# Editing a nanobody against an *Echinicola* nuclear transport factor 2 family protein

The target, a nuclear transport factor 2 family protein from *Echinicola*: MTEKGKFLKSFNEAFANGDIKTVLDAMTDDVEWVIVGDKTILGKAAVQSELQQMMPKAPLKISLAQIITHGKEAAVSGKIKMKDESLYAFCDTYEFSGFKNPKIKKMVSFVIKVDQTA

The starting nanobody, numbered sequentially along its chain: DVQLVESGGGLVQPGGSLRLSCAASGRTSSIRIMGWFRQAPGKEREFVVAINRRGITHDAVSLEGRFTISRDNAKNTVYLQINSLRPEDTAVYYCASSTISMIMFALDEENYNYWGQGTLVTVSS

Modelled complex:
């Protein structure tokens, strides 16, 4: 697993655990978060406000399927099981900042509720 | 800044159906998610169903699809259709609104900014 892959694994685990500080520290000040089909959140302060409003009290049950890295770009796919047993699939794409202490400059989230299948 | 008014509650027989309405007024452009919760006598308030601006819904798994949310964007109103009513559905039903972006988090009542006063549904035995 690449260093960016390890970074993204830790990032998604922090998000699932409600660790807002670790999530924000992974982002640039001018980060762009696109929630596809919903809205675009611009800047770390706006991301902080969004996370504080919606972070769950209990950790999410996350499983990562693929972590793909290439240059300054990456993708992570996986599933999240909610406390009511509903299941969501996601695929997030990432663009990283420069070379020194790379951070997430842009994140695009695709999140879809899925049926439980055998 | 947002006011929510529920209506349509009342007394119904087991097996019946009921349609609740929730009209939003005030600063409605900020609303991204509308949800329904209910509180039965002696129980904690529980999530029923929510809908976002694009019509994507999250239904409580335990309610087995008997509760359907729909929306009329022109009227800033959401509806809750309750079918096959049972005595255990007796509760005060609350409408709530949220500014959060992701429907998956709509099941947590703490994520809702504004709440209606509730409407009572009584299913006779």
């Amino acid at each position: 697993m690449t260093e960016k892959g390890k970074f993204l694994k830790s990032f998604n685990e922090a998000f699932a655990n409600g660790d807002i500080k670790t999530v924000l520290d992974a982002m640039t000040d001018d980060v762009e978060w696109v929630i596809v089909g919903d809205k675009t959140i611009l800047g770390k302060a706006a991301v902080q406000s969004e996370l504080q409003q919606m972070m769950p009290k209990a950790p999410l049950k996350i499983s990562l399927a693929q972590i793909i890295t290439h240059g300054k770009e990456a993708a992570v796919s996986g599933k999240i099981k909610m406390k009511d047993e509903s299941l969501y699939a996601f695929c997030d794409t990432y663009e990283f900042s420069g070379f020194k202490n790379p951070k997430i400059k842009k994140m695009v989230s695709f999140v879809i509720k899925v049926d439980q299948t055998a | 800044d947002v006011q929510l008014v529920e209506s349509g509650g009342g007394l119904v027989q087991p097996g019946g159906s009921l349609r609740l309405s929730c009209a939003a007024s005030g600063r409605t452009s900020s609303i991204r998610i509308m949800g329904w919760f209910r509180q039965a006598p002696g129980k904690e308030r529980e999530f029923v169903v929510a809908i976002n601006r694009r019509g994507i819904t999250h239904d409580a798994v335990s309610l087995e699809g008997r509760f359907t949310i729909s929306r009329d964007n022109a009227k800033n109103t959401v509806y809750l259709q309750i079918n096959s009513l049972r005595p255990e559905d007796t509760a005060v039903y609350y409408c709530a609104s949220s500014t959060i972006s992701m429907i998956m988090f709509a099941l947590d009542e703490e994520n809702y900014n504004y709440w209606g006063q509730g409407t009572l549904v009584t299913v006779s035995s």

All structures and changes in binding described here came from computation, not experiment.

## Design 1

Glutamate in place of Leu107 and lysine in place of Asn111, both in the binder's CDR3 loop, left computed binding about the same. Lys111 packed against target Met54 and hydrogen-bonded to the Met55 backbone. Position 107 shifted from target Met82 and Lys83 to Asp84, and binder Asp108 lost its salt bridge to Lys83. These changes may have offset each other, and the starting nanobody remained the parent.

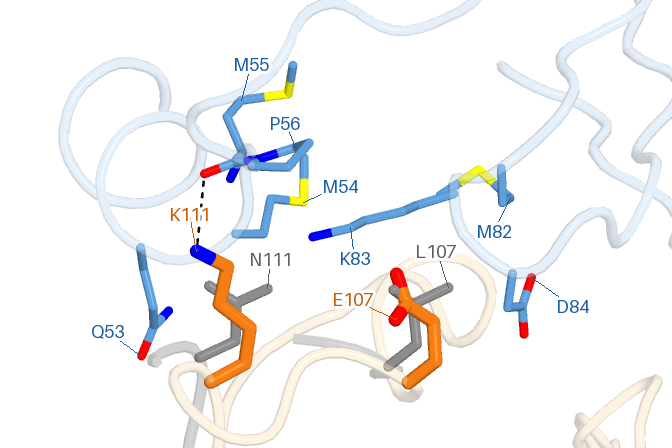
Glutamate in place of Leu107 and lysine in place of Asn111 near target Met54, Met55 and Asp84, with old side chains gray, new ones orange and target residues blue. Only one of the repeated predictions is pictured each time, with dashes for its possible hydrogen bonds; the discussion ignores those that don't recur across predictions.

## Design 2

Arginine in place of Ile56, with lysine in place of Asn111, gave a predicted gain. In CDR2, Ile56 had made no lasting contact, whereas Arg56 grazed target Val36, Gly37 and Val111. Binder Lys111 again reached target Met54 and the Met55 backbone, where the shorter asparagine had made little contact. Neither edit was tested alone, and both passed into the new parent.

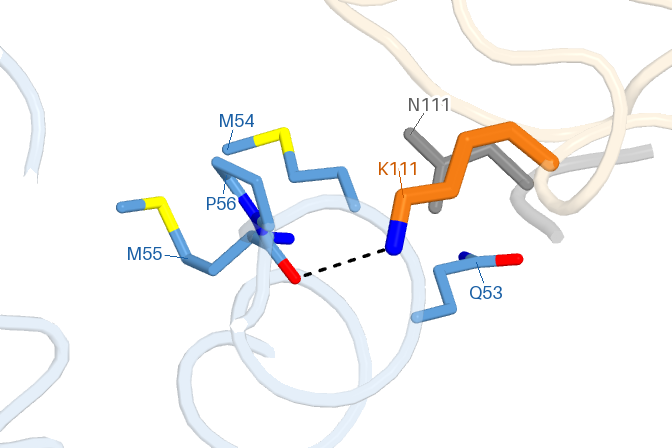
Lysine in place of Asn111, beside target Met54 and Met55.

## Design 3

With histidine in place of Thr99 and valine in place of Phe105, computed binding went down sharply. No reliable pose emerged. In the parent, Thr99 hydrogen-bonded to target Gln53, and Phe105 lay among target Met54, Met55, Pro56, Leu60 and Met82. Valine was plausibly too small for that hydrophobic patch, although histidine may also have contributed. Both edits were dropped.

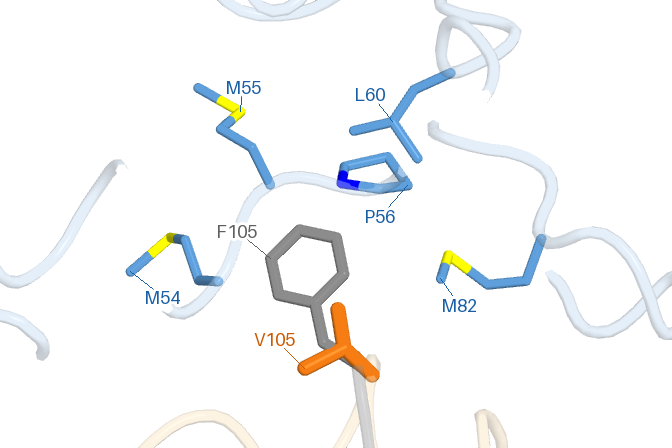
Valine in place of Phe105, among target Met54, Pro56, Leu60 and Met82.

## Design 4

Asparagine in place of Arg54 and tryptophan in place of His58 were predicted to destabilize the complex. Asn54 hydrogen-bonded to the target backbone at Gly37 and Asp38. Trp58 lay against target Asp84, Tyr88 and Lys113, keeping histidine's hydrogen bond to Tyr88 but losing the one to Asp84. The larger ring may have suited this polar site less well. The parent was retained.

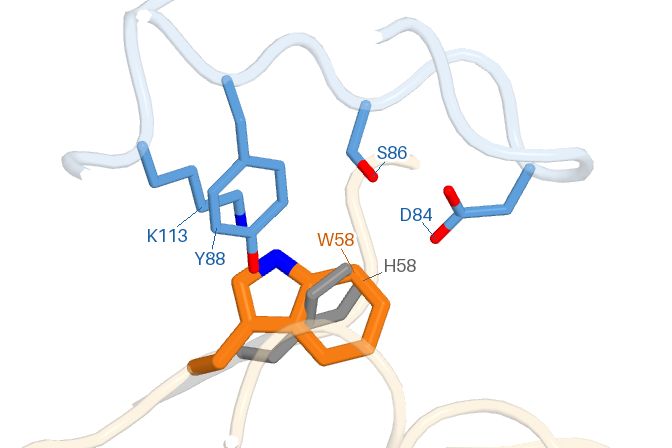
Tryptophan in place of His58, near target Asp84, Tyr88 and Lys113.

## Design 5

For tyrosine in place of Arg54 and aspartate in place of His58, the predicted effect was neutral. Position 54 moved its packing from target Gly37 to Asp38. Asp58 kept the hydrogen bond to target Tyr88 and exchanged the one to Asp84 for a salt bridge with Lys113, apparently an even trade. Neither edit was kept.

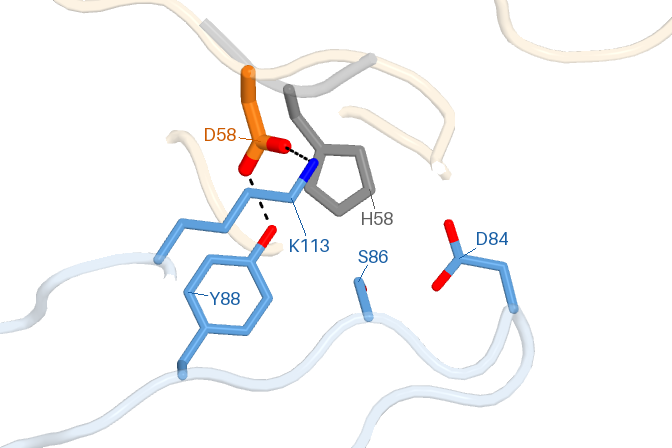
Aspartate in place of His58, near target Asp84, Tyr88 and Lys113.

## Design 6

Valine in place of Arg32 and tyrosine in place of Asp59 made little difference to computed binding. In CDR1, valine gave up arginine's salt bridge to target Asp38 and its packing against Lys39, suggesting that these were dispensable. Position 59 still bonded to target Lys113 through a backbone hydrogen bond. The parent stayed unchanged.

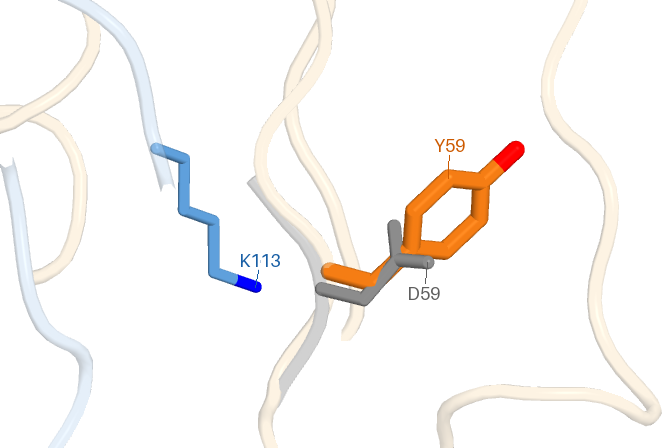
Tyrosine in place of Asp59, beside target Lys113.

## Design 7

Glutamate in place of Ile100 and aspartate in place of Ser101 produced a large predicted loss. Glu100 still touched target Met54 but no longer packed against Gln53. Asp101 formed a salt bridge with target Lys39 but lost serine's hydrogen bond to Glu50. Two new carboxylates near that acidic residue were probably unfavorable, and both were discarded.

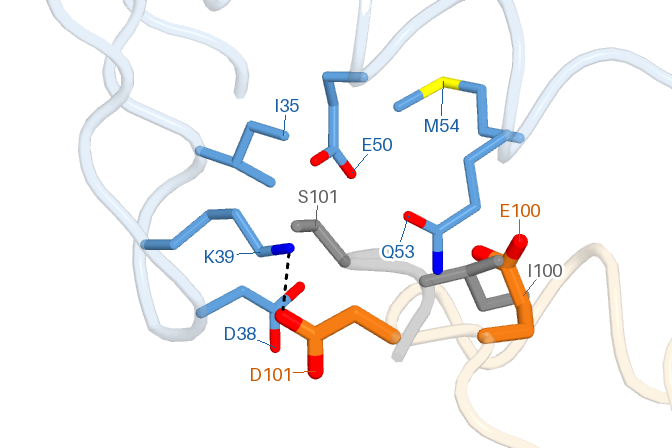
Glutamate in place of Ile100 and aspartate in place of Ser101, near target Lys39, Glu50 and Met54.

## Design 8

With serine in place of Asn52 and glycine in place of Arg54, computed binding went up. Asn52 had hydrogen-bonded to target Asp38 and Arg54 had rested on Gly37, while their replacements only brushed this loop. The contacts did not explain the gain, though smaller residues may have let CDR2 settle more easily. This design became the parent.

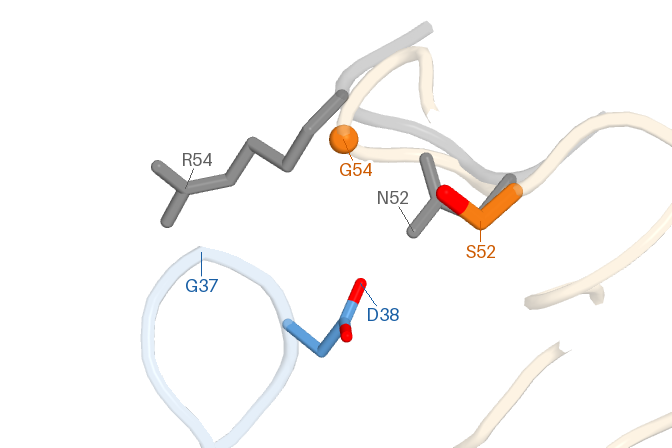
Serine in place of Asn52 and glycine in place of Arg54, beside target Gly37 and Asp38.

## Design 9

A design with serine in place of Arg56 and leucine in place of Ile100 was expected to be a much weaker binder. In the current parent, Arg56 formed a salt bridge with target Asp38 and a hydrogen bond to the Val36 backbone, and serine made neither. Leu100 kept isoleucine's partners, but binder Phe105 lost target Met55 and Met82. Either the missing charge or the altered branching could have mattered, and neither edit was kept.

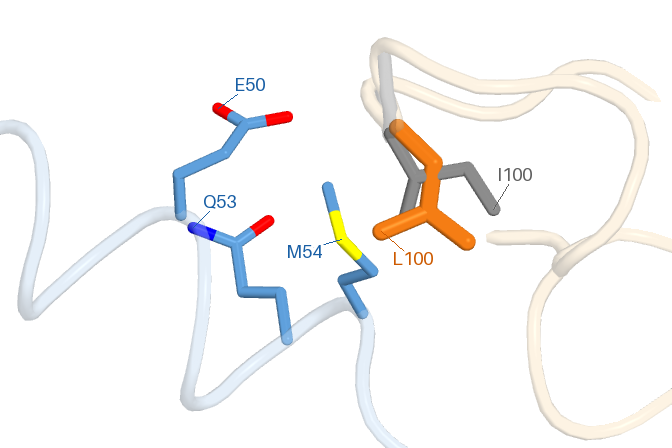
Leucine in place of Ile100, near target Gln53 and Met54.

## Design 10

Threonine in place of Phe105 and phenylalanine in place of Asp108 had a strongly negative predicted effect. The complex could not be modelled with confidence. The edits removed a ring nestled in the target's hydrophobic patch, now including Phe15, and a carboxylate paired with target Lys83. As in Design 3, shrinking residue 105 was a likely but unproven cause. The parent stood.

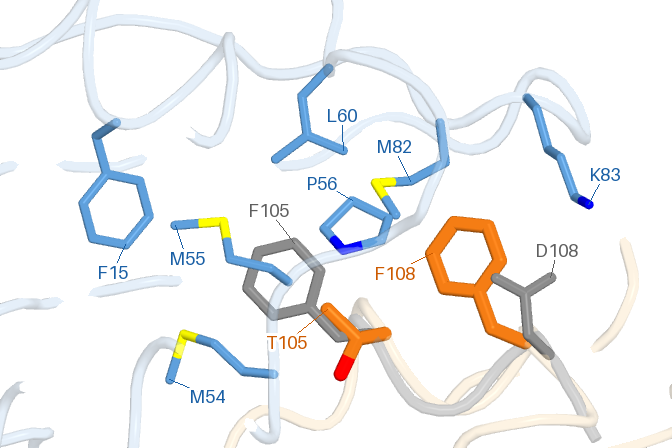
Threonine in place of Phe105 and phenylalanine in place of Asp108, near target Phe15, Met82 and Lys83.

## Design 11

Isoleucine in place of Arg56 and alanine in place of Asp59 brought a predicted loss. Arg56's links to target Val36 and Asp38 disappeared, as did Asp59's salt bridge with target Lys113. Binder Arg32 picked up a salt bridge to Asp38, but this apparently did not compensate for two nonpolar residues facing charged partners. The edits were set aside.

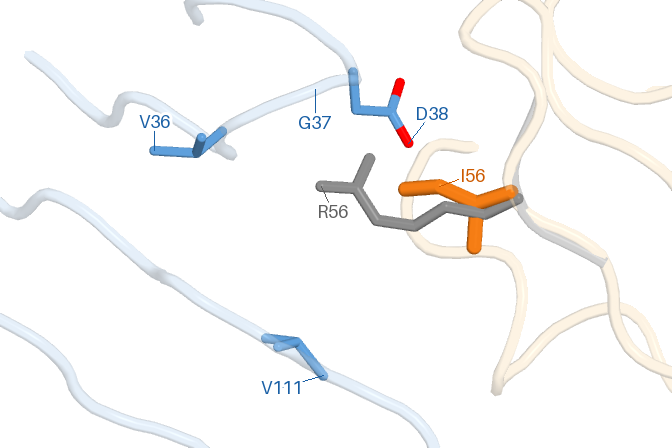
Isoleucine in place of Arg56, beside target Val36, Gly37 and Asp38.

## Design 12

Proline in place of Leu107 and arginine in place of Lys111 were predicted to destabilize the complex greatly. Local contacts gave no clear reason: Pro107 still met target Asp84, and Arg111 bonded to the target backbone from Gln53 to Met55. Elsewhere, binder Arg32 and Arg56 lost bonds to the target's Asp38 loop, so a reshaped CDR3 may have shifted the nanobody. Neither edit was adopted.

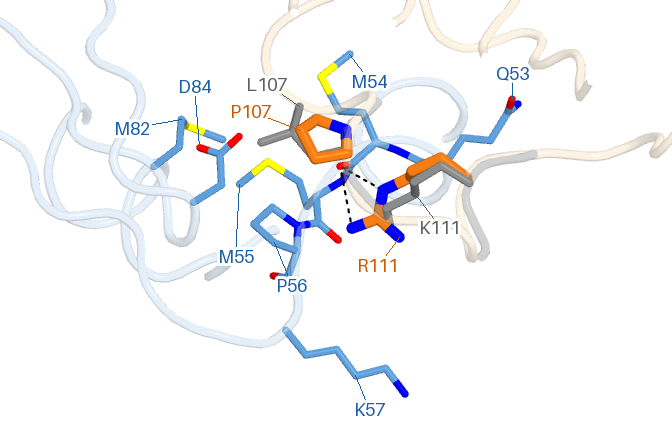
Proline in place of Leu107 and arginine in place of Lys111, near target Gln53, Met55 and Asp84.

## Design 13

Histidine in place of Arg32 and valine in place of Ile103 were predicted to stabilize the complex. Arg32 had held a positive charge close to target Lys39. His32, probably neutral, packed there and hydrogen-bonded to target Asp38, which also gained bonds from binder Ser52 and Gly54. Residue 103 only skimmed target Tyr88 before and after. Relief of repulsion was a plausible explanation, although the edits were not separated. Both entered the new parent.

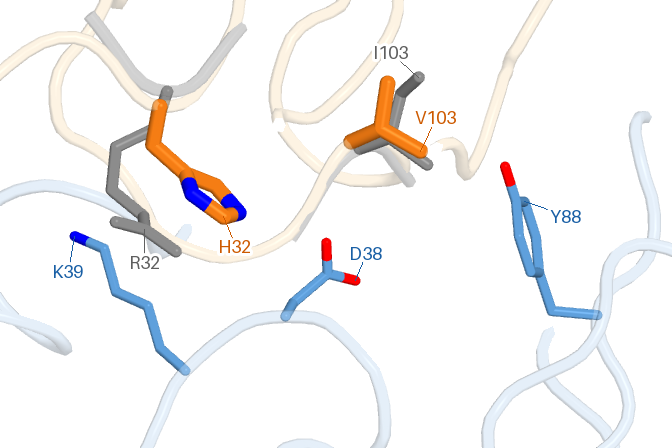
Histidine in place of Arg32 and valine in place of Ile103, with target Asp38, Lys39 and Tyr88.

## Design 14

With isoleucine in place of Gly54 and aspartate in place of Lys111, computed binding went down steeply. Ile54 pressed against target Gly37 and lost glycine's backbone bond to Asp38, while binder Arg56 lost its hold on Gly37, perhaps through crowding. Asp111 traded the bond to the target Met55 backbone for a salt bridge with Lys57. The parent was kept.

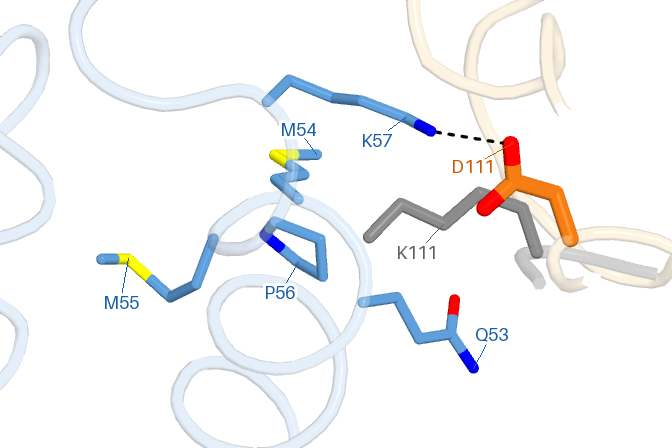
Aspartate in place of Lys111, near target Met55 and Lys57.

## Design 15

Asparagine in place of Arg56 and phenylalanine in place of Met102 had a negative predicted effect. Phe102 kept methionine's contacts with target Ile35, Met54 and Val111 and added Trp33. Asn56 offered target Asp38 only a neutral hydrogen bond and no longer held Gly37. That loss may have outweighed the added packing, or the ring may have fitted poorly. Both edits were dropped.

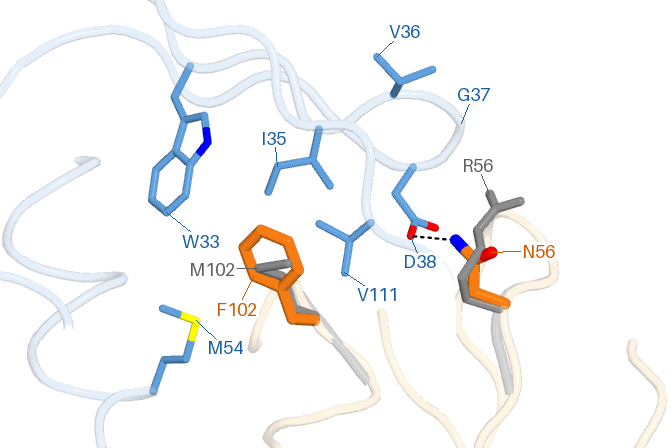
Asparagine in place of Arg56 and phenylalanine in place of Met102, near target Trp33, Ile35 and Asp38.

## Design 16

Serine in place of Ile100 and aspartate in place of Val103 led to a large predicted loss. The pose was too uncertain to assign contacts. Serine removed the bulk that had covered target Gln53 and Met54, and aspartate put a charge into a hydrophobic stretch of CDR3. Either could have been costly, and neither was carried forward.

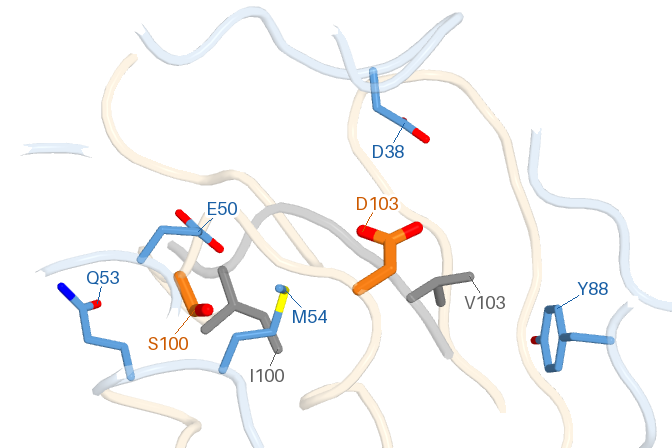
Serine in place of Ile100 and aspartate in place of Val103, overlaid on the parent's pose near target Gln53, Met54 and Tyr88.

## Design 17

Arginine in place of His58 and tyrosine in place of Ser101 were expected to make a weaker binder. Arg58 formed a salt bridge with target Asp84 and hydrogen bonds to Ser86 and Tyr88, but lost packing against Lys113. Tyr101 reached target Ile41 while giving up serine's side-chain bonds to Lys39 and Glu50. The small hydroxyl may have been worth more than the added contacts. The parent was retained.

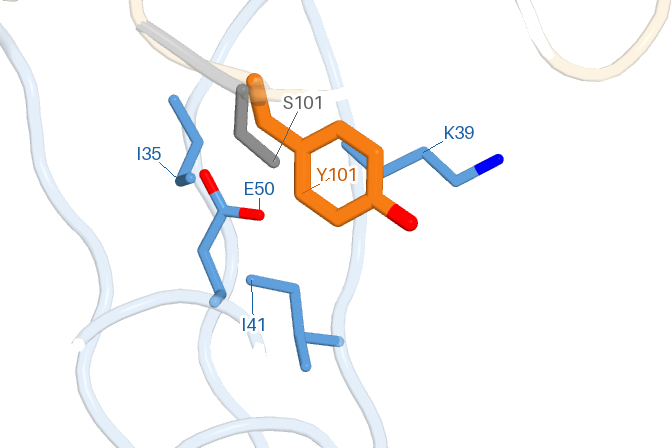
Tyrosine in place of Ser101, among target Lys39, Ile41 and Glu50.

## Design 18

Asparagine in place of Arg56 and serine in place of Ile100 sent computed binding far down. Asn56 again lost target Gly37 and the salt bridge to Asp38, and Ser100 scarcely reached target Gln53 and Met54. The loss exceeded that of Design 15, which shared Asn56, suggesting a need for bulk at position 100. The edits were discarded.

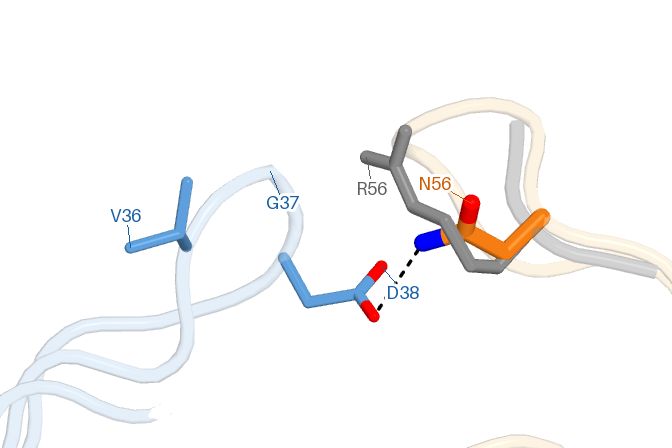
Asparagine in place of Arg56, beside target Val36, Gly37 and Asp38.

## What the predictions favor

Design 13 was the best overall and was predicted to bind far better than the starting nanobody. It carried His32, Ser52, Gly54, Arg56, Val103 and Lys111, and its interface was modelled with confidence.

Its sequence: DVQLVESGGGLVQPGGSLRLSCAASGRTSSIHIMGWFRQAPGKEREFVVAISRGGRTHDAVSLEGRFTISRDNAKNTVYLQINSLRPEDTAVYYCASSTISMVMFALDEEKYNYWGQGTLVTVSS

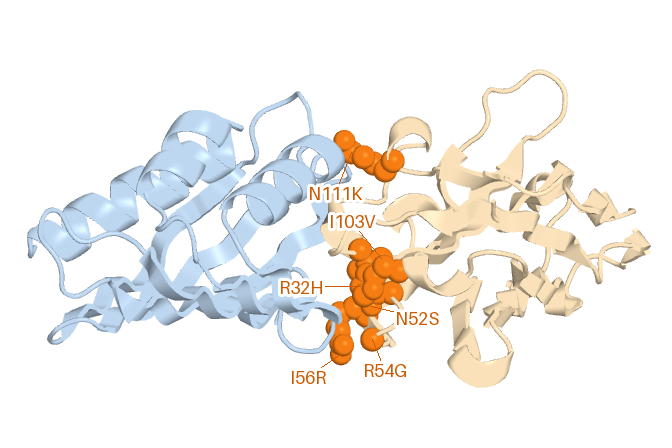
The whole final complex, with the target pale blue, the binder pale orange and side chains that differ from the start as orange spheres.

Because edits came in pairs, preferences at single positions remained inferences. The predictions favored a hydrophobic CDR3 core: Ile100 against target Gln53 and Met54, Met102 against Ile35 and Val111, and a large ring at 105 in the patch around target Leu60. Binder Met104, never edited, covered target Ile80, Met82 and Tyr88.

Around that core, they favored well-matched polar residues. The target's Gly37–Lys39 stretch was best met by arginine at 56, small residues at 52 and 54, and histidine at 32. Binder Ser101 bridged target Lys39 and Glu50, and Lys111 reached the target Met55 backbone. Binder His58 and Asp59 engaged target Tyr88 and Lys113, with some tolerance for replacement.

The predictions argued against shrinking residues 100 or 105, removing Arg56, or placing acids at 100, 101 or 103, and more tentatively against isoleucine at 54 or proline at 107. A new salt bridge or extra packing was no guarantee of a predicted gain when established contacts were lost.